Client: A surface that shelters lipid is greasy, yet this one also carries acids and exposed backbone. How does a small, soluble protein satisfy all three at once? The target is LolA, the carrier that ferries lipoproteins across the periplasm to the outer membrane.
Target sequence: MKLIYLSLILFAPFTFTNDLTNIFNKAIEKANLSFTQSSINPYTNSIDKSEGRIIRDQENLIFYIDTPFKEKYELSKKEIVITDLELDQISNIQLEEISNNTLIEIFLNGLSSNNANYDLDYNEDTILIKSSANEGYNQIEVKFKNSKIYYLKYRDNLEIENLIMFDKLAAN
Starting binder, 79 residues: MEKVEEFLKEHGSFELYFSQPGPLLRRPRVVDLFEDGDGKYKVGVLNLDGSNSNDSEHVFDSYEEAAEFLFRVLKRAPR

In silico complex, binder last:
Amino acid sequence: MKLIYLSLILFAPFTFTNDLTNIFNKAIEKANLSFTQSSINPYTNSIDKSEGRIIRDQENLIFYIDTPFKEKYELSKKEIVITDLELDQISNIQLEEISNNTLIEIFLNGLSSNNANYDLDYNEDTILIKSSANEGYNQIEVKFKNSKIYYLKYRDNLEIENLIMFDKLAAN
Amino acid sequence: MEKVEEFLKEHGSFELYFSQPGPLLRRPRVVDLFEDGDGKYKVGVLNLDGSNSNDSEHVFDSYEEAAEFLFRVLKRAPR
């Protein structure tokens, strides 16, 4: 009798210690996400907002901005191809030219607890992603709700804080 | 609205900085209306971060046509 209970205890306890990381990585692997992004406009002090979608296309992750100004960002292993869909204009950015690109790495490759470039701190339904370069101001915060990504908060390359809310899924 | 038309008459260009939050990284951009050497008017994006742009598809015979196109695009932009 007592030995049976010990066996059950040994198999149960540790299956969910990395659940948040697995939730994030699964969402990115087969991404089909709708989002609203907001930030403070540094020239007007008003809140700028955009709405868009994140879609996995084979090995590439595609970000669409649908409103107010239509854009397409194709993230691959080596570059970001940016298409201005209102002006039919294409730009390229090589990933090797982007410093401090932890957010891009996370979207491209997912989260790992054994990455040399960042550390993960877990707090309830939140992952804090801290660059190994010890930059306390450049933390990425991922909040989860109901076993889904709820928001992502980060500072961009101009040190402007951004909030991405995942308030609905395209696939209902 | 009328403010953008007045700006274009006075300066001959219009800037679109930080007009919307972009995913991953922020790109400073200028949307410009300018006259080229052929007496044509162009609307294009100049990326201030040094990334390449290869759009040359928005060329107009008159300032008014170029300005109308620019205003259609800008009606969707943040203030």

Consultant: By judging one step at a time against the best design so far, the reference. Every pose and every binding outcome here is computed from modelled structures, so each is a forecast, not a measurement. The starting binder has no settled placement on LolA, so its contacts can't be read at first.

Client: The first step makes four swaps near the binder's first two strands: Gln20Val, Pro23Met, Arg26Tyr and Arg29His. How does it fare?

Consultant: It is predicted to bind worse, so the starting design stays the reference. Neither version docks reliably in the model, so no contact explains the drop. The set trades two arginines and a glutamine for less polar or more weakly charged side chains, but no single swap can be blamed.

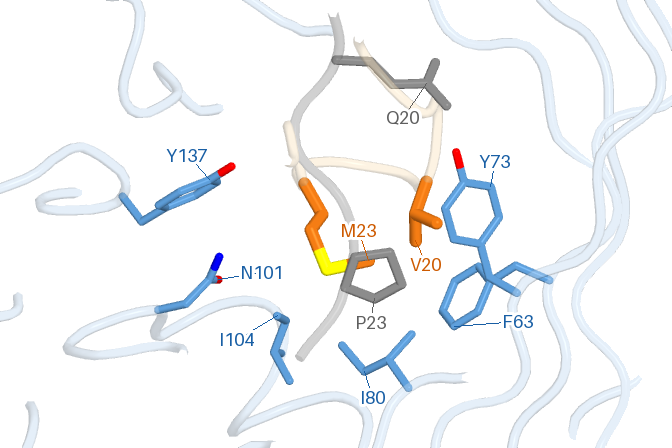
Gln20Val and Pro23Met, with old side chains in gray, new ones in orange and LolA's Phe63, Tyr73, Ile80, Asn101, Ile104 and Tyr137 in blue, the old binder laid onto the new pose. The close-ups each come from a single predicted structure, whose polar contacts are dashed; the discussion ignores those that don't recur across predictions.

Client: What about Arg76Pro, in the binder's second helix?

Consultant: This one is predicted to bind about the same, and the reference stands. The swap removes a positive charge and puts a proline, usually awkward within a helix, in its place. With no dependable pose on either side, the model can't show what that costs.

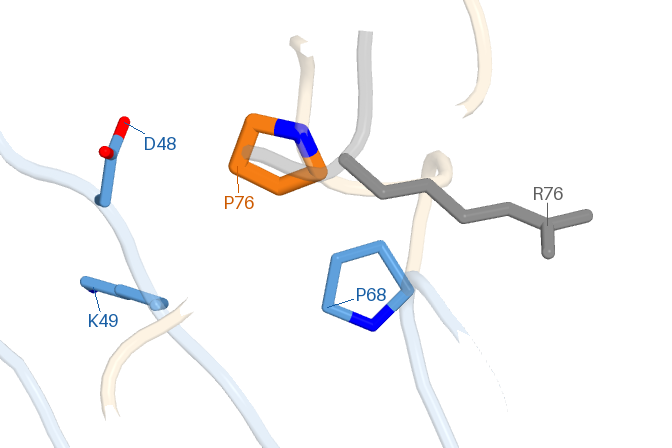
Arg76Pro near LolA's Asp48, Lys49 and Pro68, the old binder laid onto the new pose.

Client: And Asn54Tyr, which puts a large aromatic ring in a binder loop?

Consultant: No real change in binding is predicted, so the swap is not kept. The placement remains uncertain before and after, and what either side chain does at the interface is unknown.

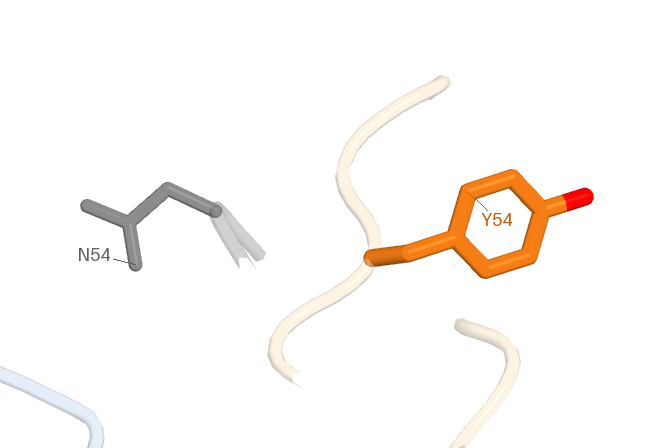
Asn54Tyr, the old binder laid onto the new pose, with no target residue close enough to be drawn.

Client: Arg26Lys keeps the positive charge on the binder's second strand. Does it matter?

Consultant: The prediction is again about level, and the reference is unchanged. Charge is conserved, which may be why little moves, but without a trustworthy pose that is only a guess.

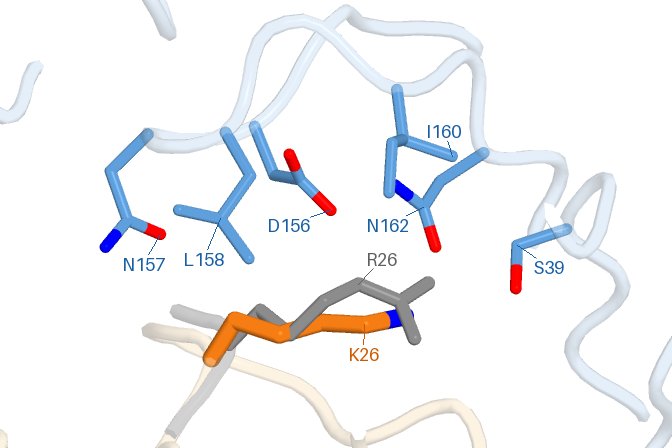
Arg26Lys near LolA's Ser39, Asp156, Asn157, Leu158, Ile160 and Asn162.

Client: Next, Pro28Val, also on the second strand.

Consultant: It is predicted to bind better, and becomes the new reference. The model now settles on a placement, although Val28 itself holds no lasting contact with LolA. The gain may therefore come from the binder's own fold: valine suits a strand, while proline lacks the backbone hydrogen that strand pairing uses.

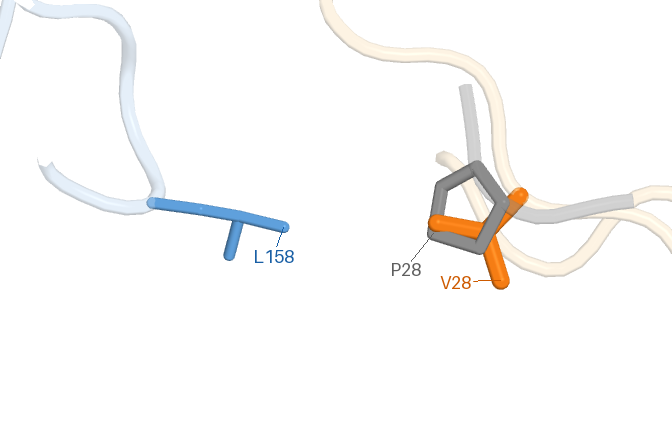
Pro28Val near LolA's Leu158.

Client: Two swaps come together now: Leu24Glu in a loop and Val45Asn on the third strand.

Consultant: The pair is predicted to bind worse and is dropped. In the reference, Leu24 sits among LolA's Phe63, Tyr73, Ile80 and Ile104, while its backbone hydrogen-bonds to Asn101 and Tyr137. Val45 rests on Leu87 and Gln89. With both swaps the dependable pose disappears. A charged glutamate is probably a poor guest in that greasy pocket, but the asparagine may share the blame.

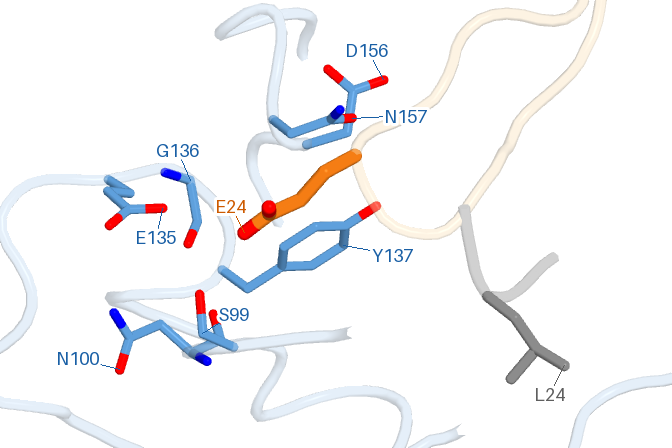
Leu24Glu near LolA's Ser99, Asn100, Glu135, Gly136, Tyr137, Asp156 and Asn157, laid onto the earlier design's pose.

Client: Then Tyr17Glu on the first strand, with Arg29Lys on the second?

Consultant: Together they are predicted to bind about the same, so neither is carried forward. Tyr17 had stacked against and hydrogen-bonded to LolA's Tyr43; Glu17 keeps no steady contact. Lys29 preserves Arg29's salt bridges with Glu71 and Asp84 and also touches LolA's Phe69. The retained charge plausibly helps hold the balance.

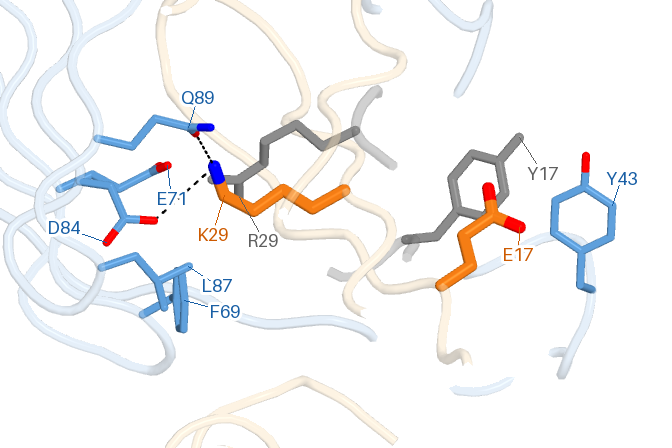
Arg29Lys and Tyr17Glu near LolA's Tyr43, Phe69, Glu71, Asp84, Leu87 and Gln89.

Client: Arg29Lys returns, this time with Leu25Asn in the loop before that strand.

Consultant: Once more the prediction is level, and the reference stays put. Leu25 had leaned on Tyr73 and Ile93; Asn25 instead uses its side chain to hydrogen-bond to the backbone of Asn157. Lys29 again keeps both salt bridges. A polar contact seems to stand in for a greasy one here, though the binder's Arg26 also loses its salt bridge with Asp156.

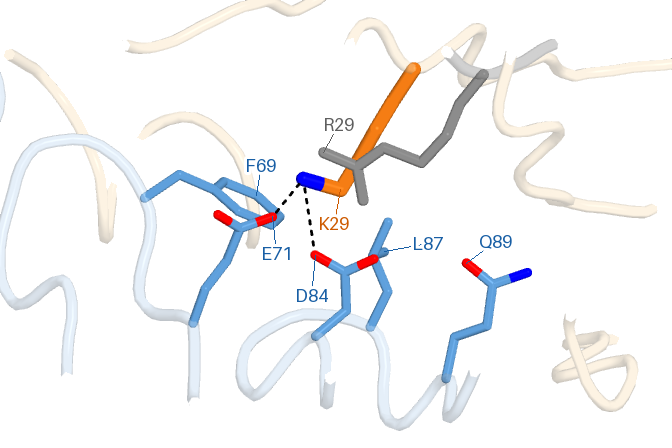
Arg29Lys near LolA's Phe69, Glu71, Asp84, Leu87 and Gln89.

Client: Leu25Ile alone is a gentler change. Any effect?

Consultant: It is predicted to bind about as well as the reference, which is kept. Leu25 touches Tyr73 and Ile93, whereas Ile25 keeps only Ile93. The two side chains are equally greasy and similar in size, which fits the small effect.

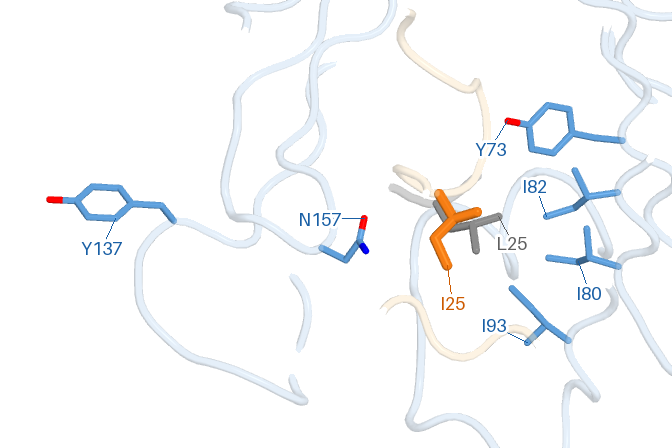
Leu25Ile near LolA's Tyr73, Ile80, Ile82, Ile93, Tyr137 and Asn157.

Client: Arg26Ser swaps a long, charged side chain for a short, neutral one. What does that do?

Consultant: It is predicted to bind far better, and is the new reference. Arg26 had a salt bridge with Asp156, a hydrogen bond to Ser39, and packing against Leu158 and Ile160. Ser26 still hydrogen-bonds to Asp156, touches Leu158, and adds a backbone hydrogen bond to Asn157. The whole pose shifts: Arg27 reaches Ile93 and Val28 meets Leu158, while Gln20 leaves Pro68 and Phe69. Perhaps the smaller side chain lets the strand sit better, since losing a salt bridge would not by itself predict a gain.

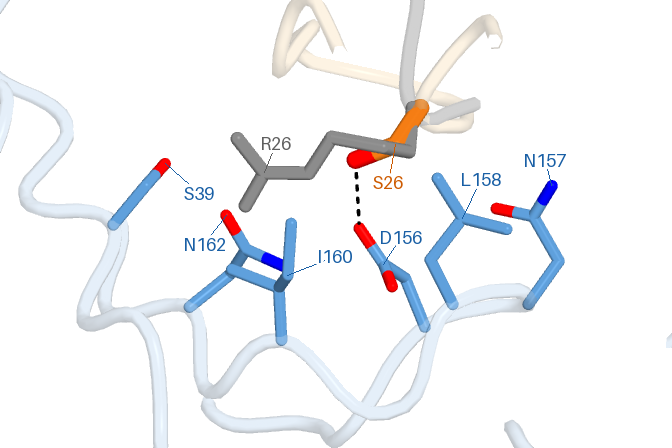
Arg26Ser near LolA's Ser39, Asp156, Asn157, Leu158, Ile160 and Asn162.

Client: Now Leu24Tyr in the loop, paired with Phe69Arg on the binder's second helix.

Consultant: The combination is predicted to bind far worse and is rejected. Leu24 had filled a pocket of Phe63, Leu75, Ile80 and Phe107. Tyr24 meets Ile80, Ile98 and Ile104 instead, and the pose moves. The binder's Phe69 had covered Leu87; Arg69 hydrogen-bonds to that residue's backbone. Arg27 also loses Ser91 and Ile93. Tyrosine may be too big for leucine's pocket, but the two swaps can't be separated.

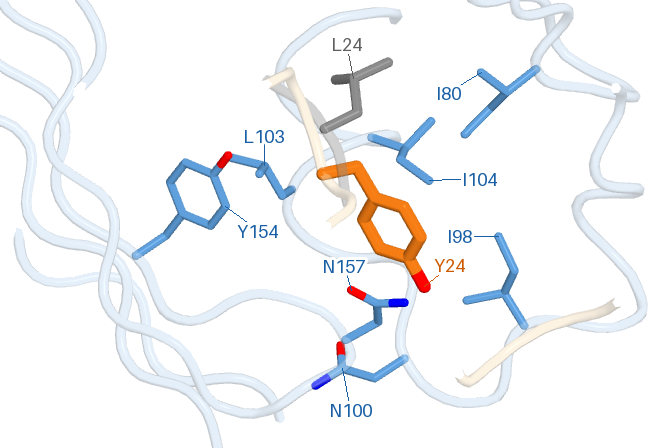
Leu24Tyr near LolA's Ile80, Ile98, Asn100, Leu103, Ile104, Tyr154 and Asn157.

Client: What of Val45Leu on the third strand, with Pro78Ser near the binder's end?

Consultant: This pair is predicted to bind better, and both swaps enter the reference. Leu45 rests on Gln89 just as Val45 did. Pro78 only grazed Asp48; Ser78 hydrogen-bonds to it, and neighbouring Arg79 gains a salt bridge with the same acid. Those polar contacts are a likely source of the gain, though the pair was not split.

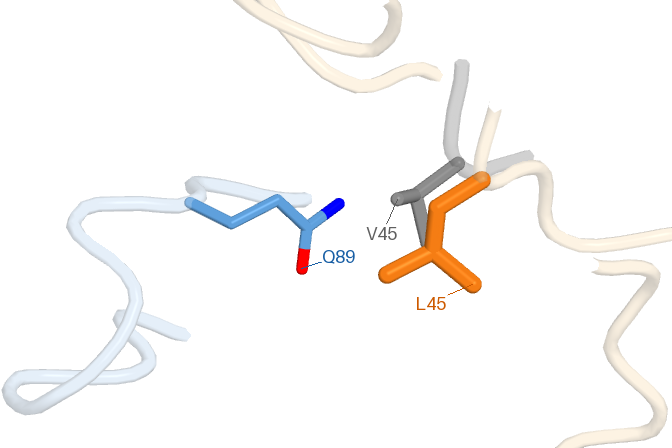
Val45Leu near LolA's Gln89.

Client: Four swaps follow: Ser19Thr on the first strand, Leu25Ile and Ser62Thr in loops, and Phe69His on the second helix.

Consultant: As a set they are predicted to bind better, so all four are adopted. Thr19 settles against Ile160, where Ser19 had merely brushed Leu158. Ile25 now touches Ile93, Ile98 and Asn157. Residue 62 has no steady contact either way, and His69 meets Leu87 more loosely than Phe69 did. Elsewhere, the backbones of Ser51 and Ser53 pair with those of Asn92 and Ile90. The added backbone pairing may matter, but no one swap earns the credit.

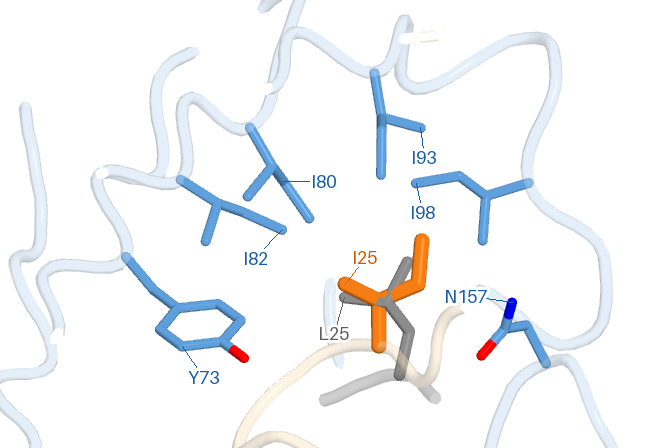
Leu25Ile near LolA's Tyr73, Ile80, Ile82, Ile93, Ile98 and Asn157.

Client: Another four: Ser26Arg on the second strand, Ser51Lys and Asn52Lys in a loop, and Lys75Ala on the second helix.

Consultant: The set is predicted to bind far worse, and the reference holds. Ser26 had bonded to Asp156 and Asn157 and touched Leu158, and Ser51 had paired with Asn92's backbone. Asn52 and Lys75 made only light contact. The variant has no reliable pose, so nothing shows which swap does the harm. Three bulky, charged side chains replacing small polar ones may simply crowd the interface.

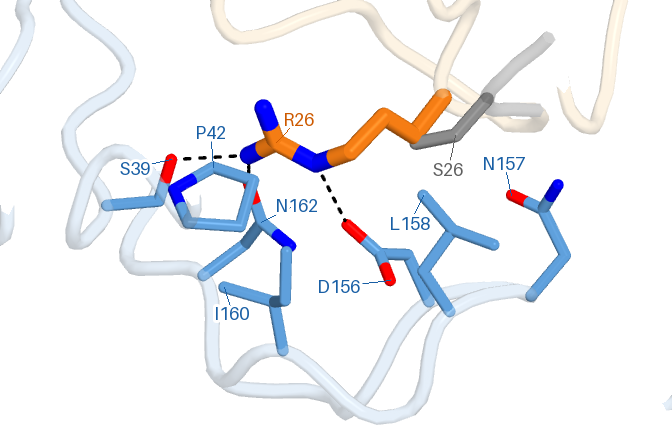
Ser26Arg near LolA's Ser39, Pro42, Asp156, Asn157, Leu158, Ile160 and Asn162.

Client: Gly50Ser is a tiny change in that same loop. Does it register?

Consultant: Yes: it is predicted to bind worse, and glycine is retained. Gly50 makes no steady contact itself. Ser50's side chain gains a hydrogen bond to Asn92's backbone, yet Ser51 and Ser53 lose their backbone pairing with Asn92 and Ile90. Even a small side chain may disturb the loop, and the one new bond does not seem to compensate.

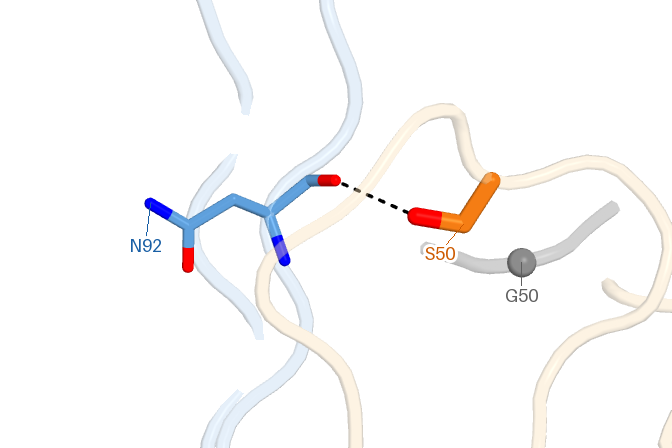
Gly50Ser near LolA's Asn92.

Client: And Arg76Lys, on the second helix, again with the charge conserved?

Consultant: It is predicted to bind far worse, so Arg76 stays. Arg76 lies across Phe69 and Leu87 and forms salt bridges with Asp84 and Glu86; Lys76 keeps only the Phe69 contact. Arg27 and Arg29 pick up Asp84, but Arg27 leaves Ile93. Charge alone evidently isn't enough in the model; arginine's larger, flatter end probably serves both the greasy and the acidic neighbours.

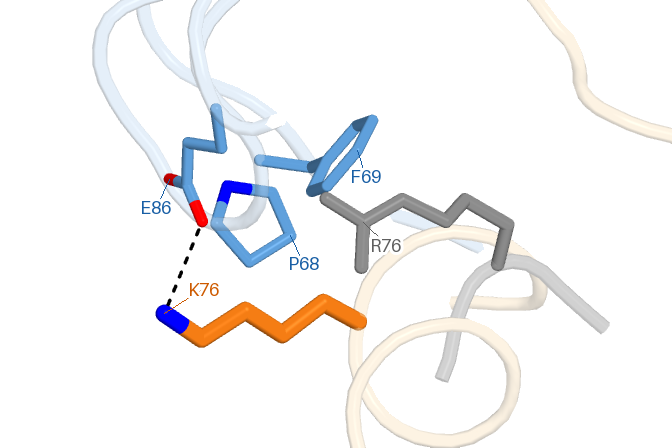
Arg76Lys near LolA's Pro68, Phe69 and Glu86, the old binder laid onto the new pose.

Client: Which design stands as the overall best?

Consultant: The one carrying Ser19Thr, Leu25Ile, Arg26Ser, Pro28Val, Val45Leu, Ser62Thr, Phe69His and Pro78Ser. It is predicted to bind far better than the starting design, with a confident modelled interface.
Best design: MEKVEEFLKEHGSFELYFTQPGPLISRVRVVDLFEDGDGKYKVGLLNLDGSNSNDSEHVFDTYEEAAEHLFRVLKRASR

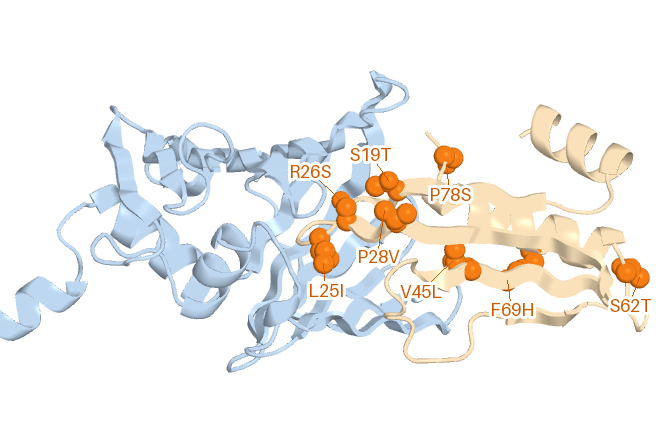
The whole final complex, with LolA in pale blue, the binder in pale orange and the side chains that differ from the start as orange spheres.

Client: So what does this target want from a binder?

Consultant: The predictions favor a greasy plug, a small residue beside it, and arginines facing the acids. Leucine at 24 fills the pocket of Phe63, Leu75, Ile80, Ile104 and Phe107; glutamate and tyrosine there each came with a losing pair. Position 25 is more forgiving, as leucine and isoleucine alone come out level. Position 26 favors small, polar serine over arginine, and position 28 favors valine over proline.

Arginine at 76 is the clearest charged need, since lysine alone is predicted to cost a great deal. Position 29 accepts lysine in two pairs, so a positive charge may suffice there. Arg27 serves Glu71, Ser91 and Ile93, though it was never varied. Along LolA's Ile90 to Asn92, keep Gly50 and let Ser51 and Ser53 pair through their backbones. A serine at 78 probably helps by reaching Asp48.

Avoid charge in the greasy pocket, bulk at 26, and side chains that disturb the 50s loop, with some doubt wherever swaps were tested only together.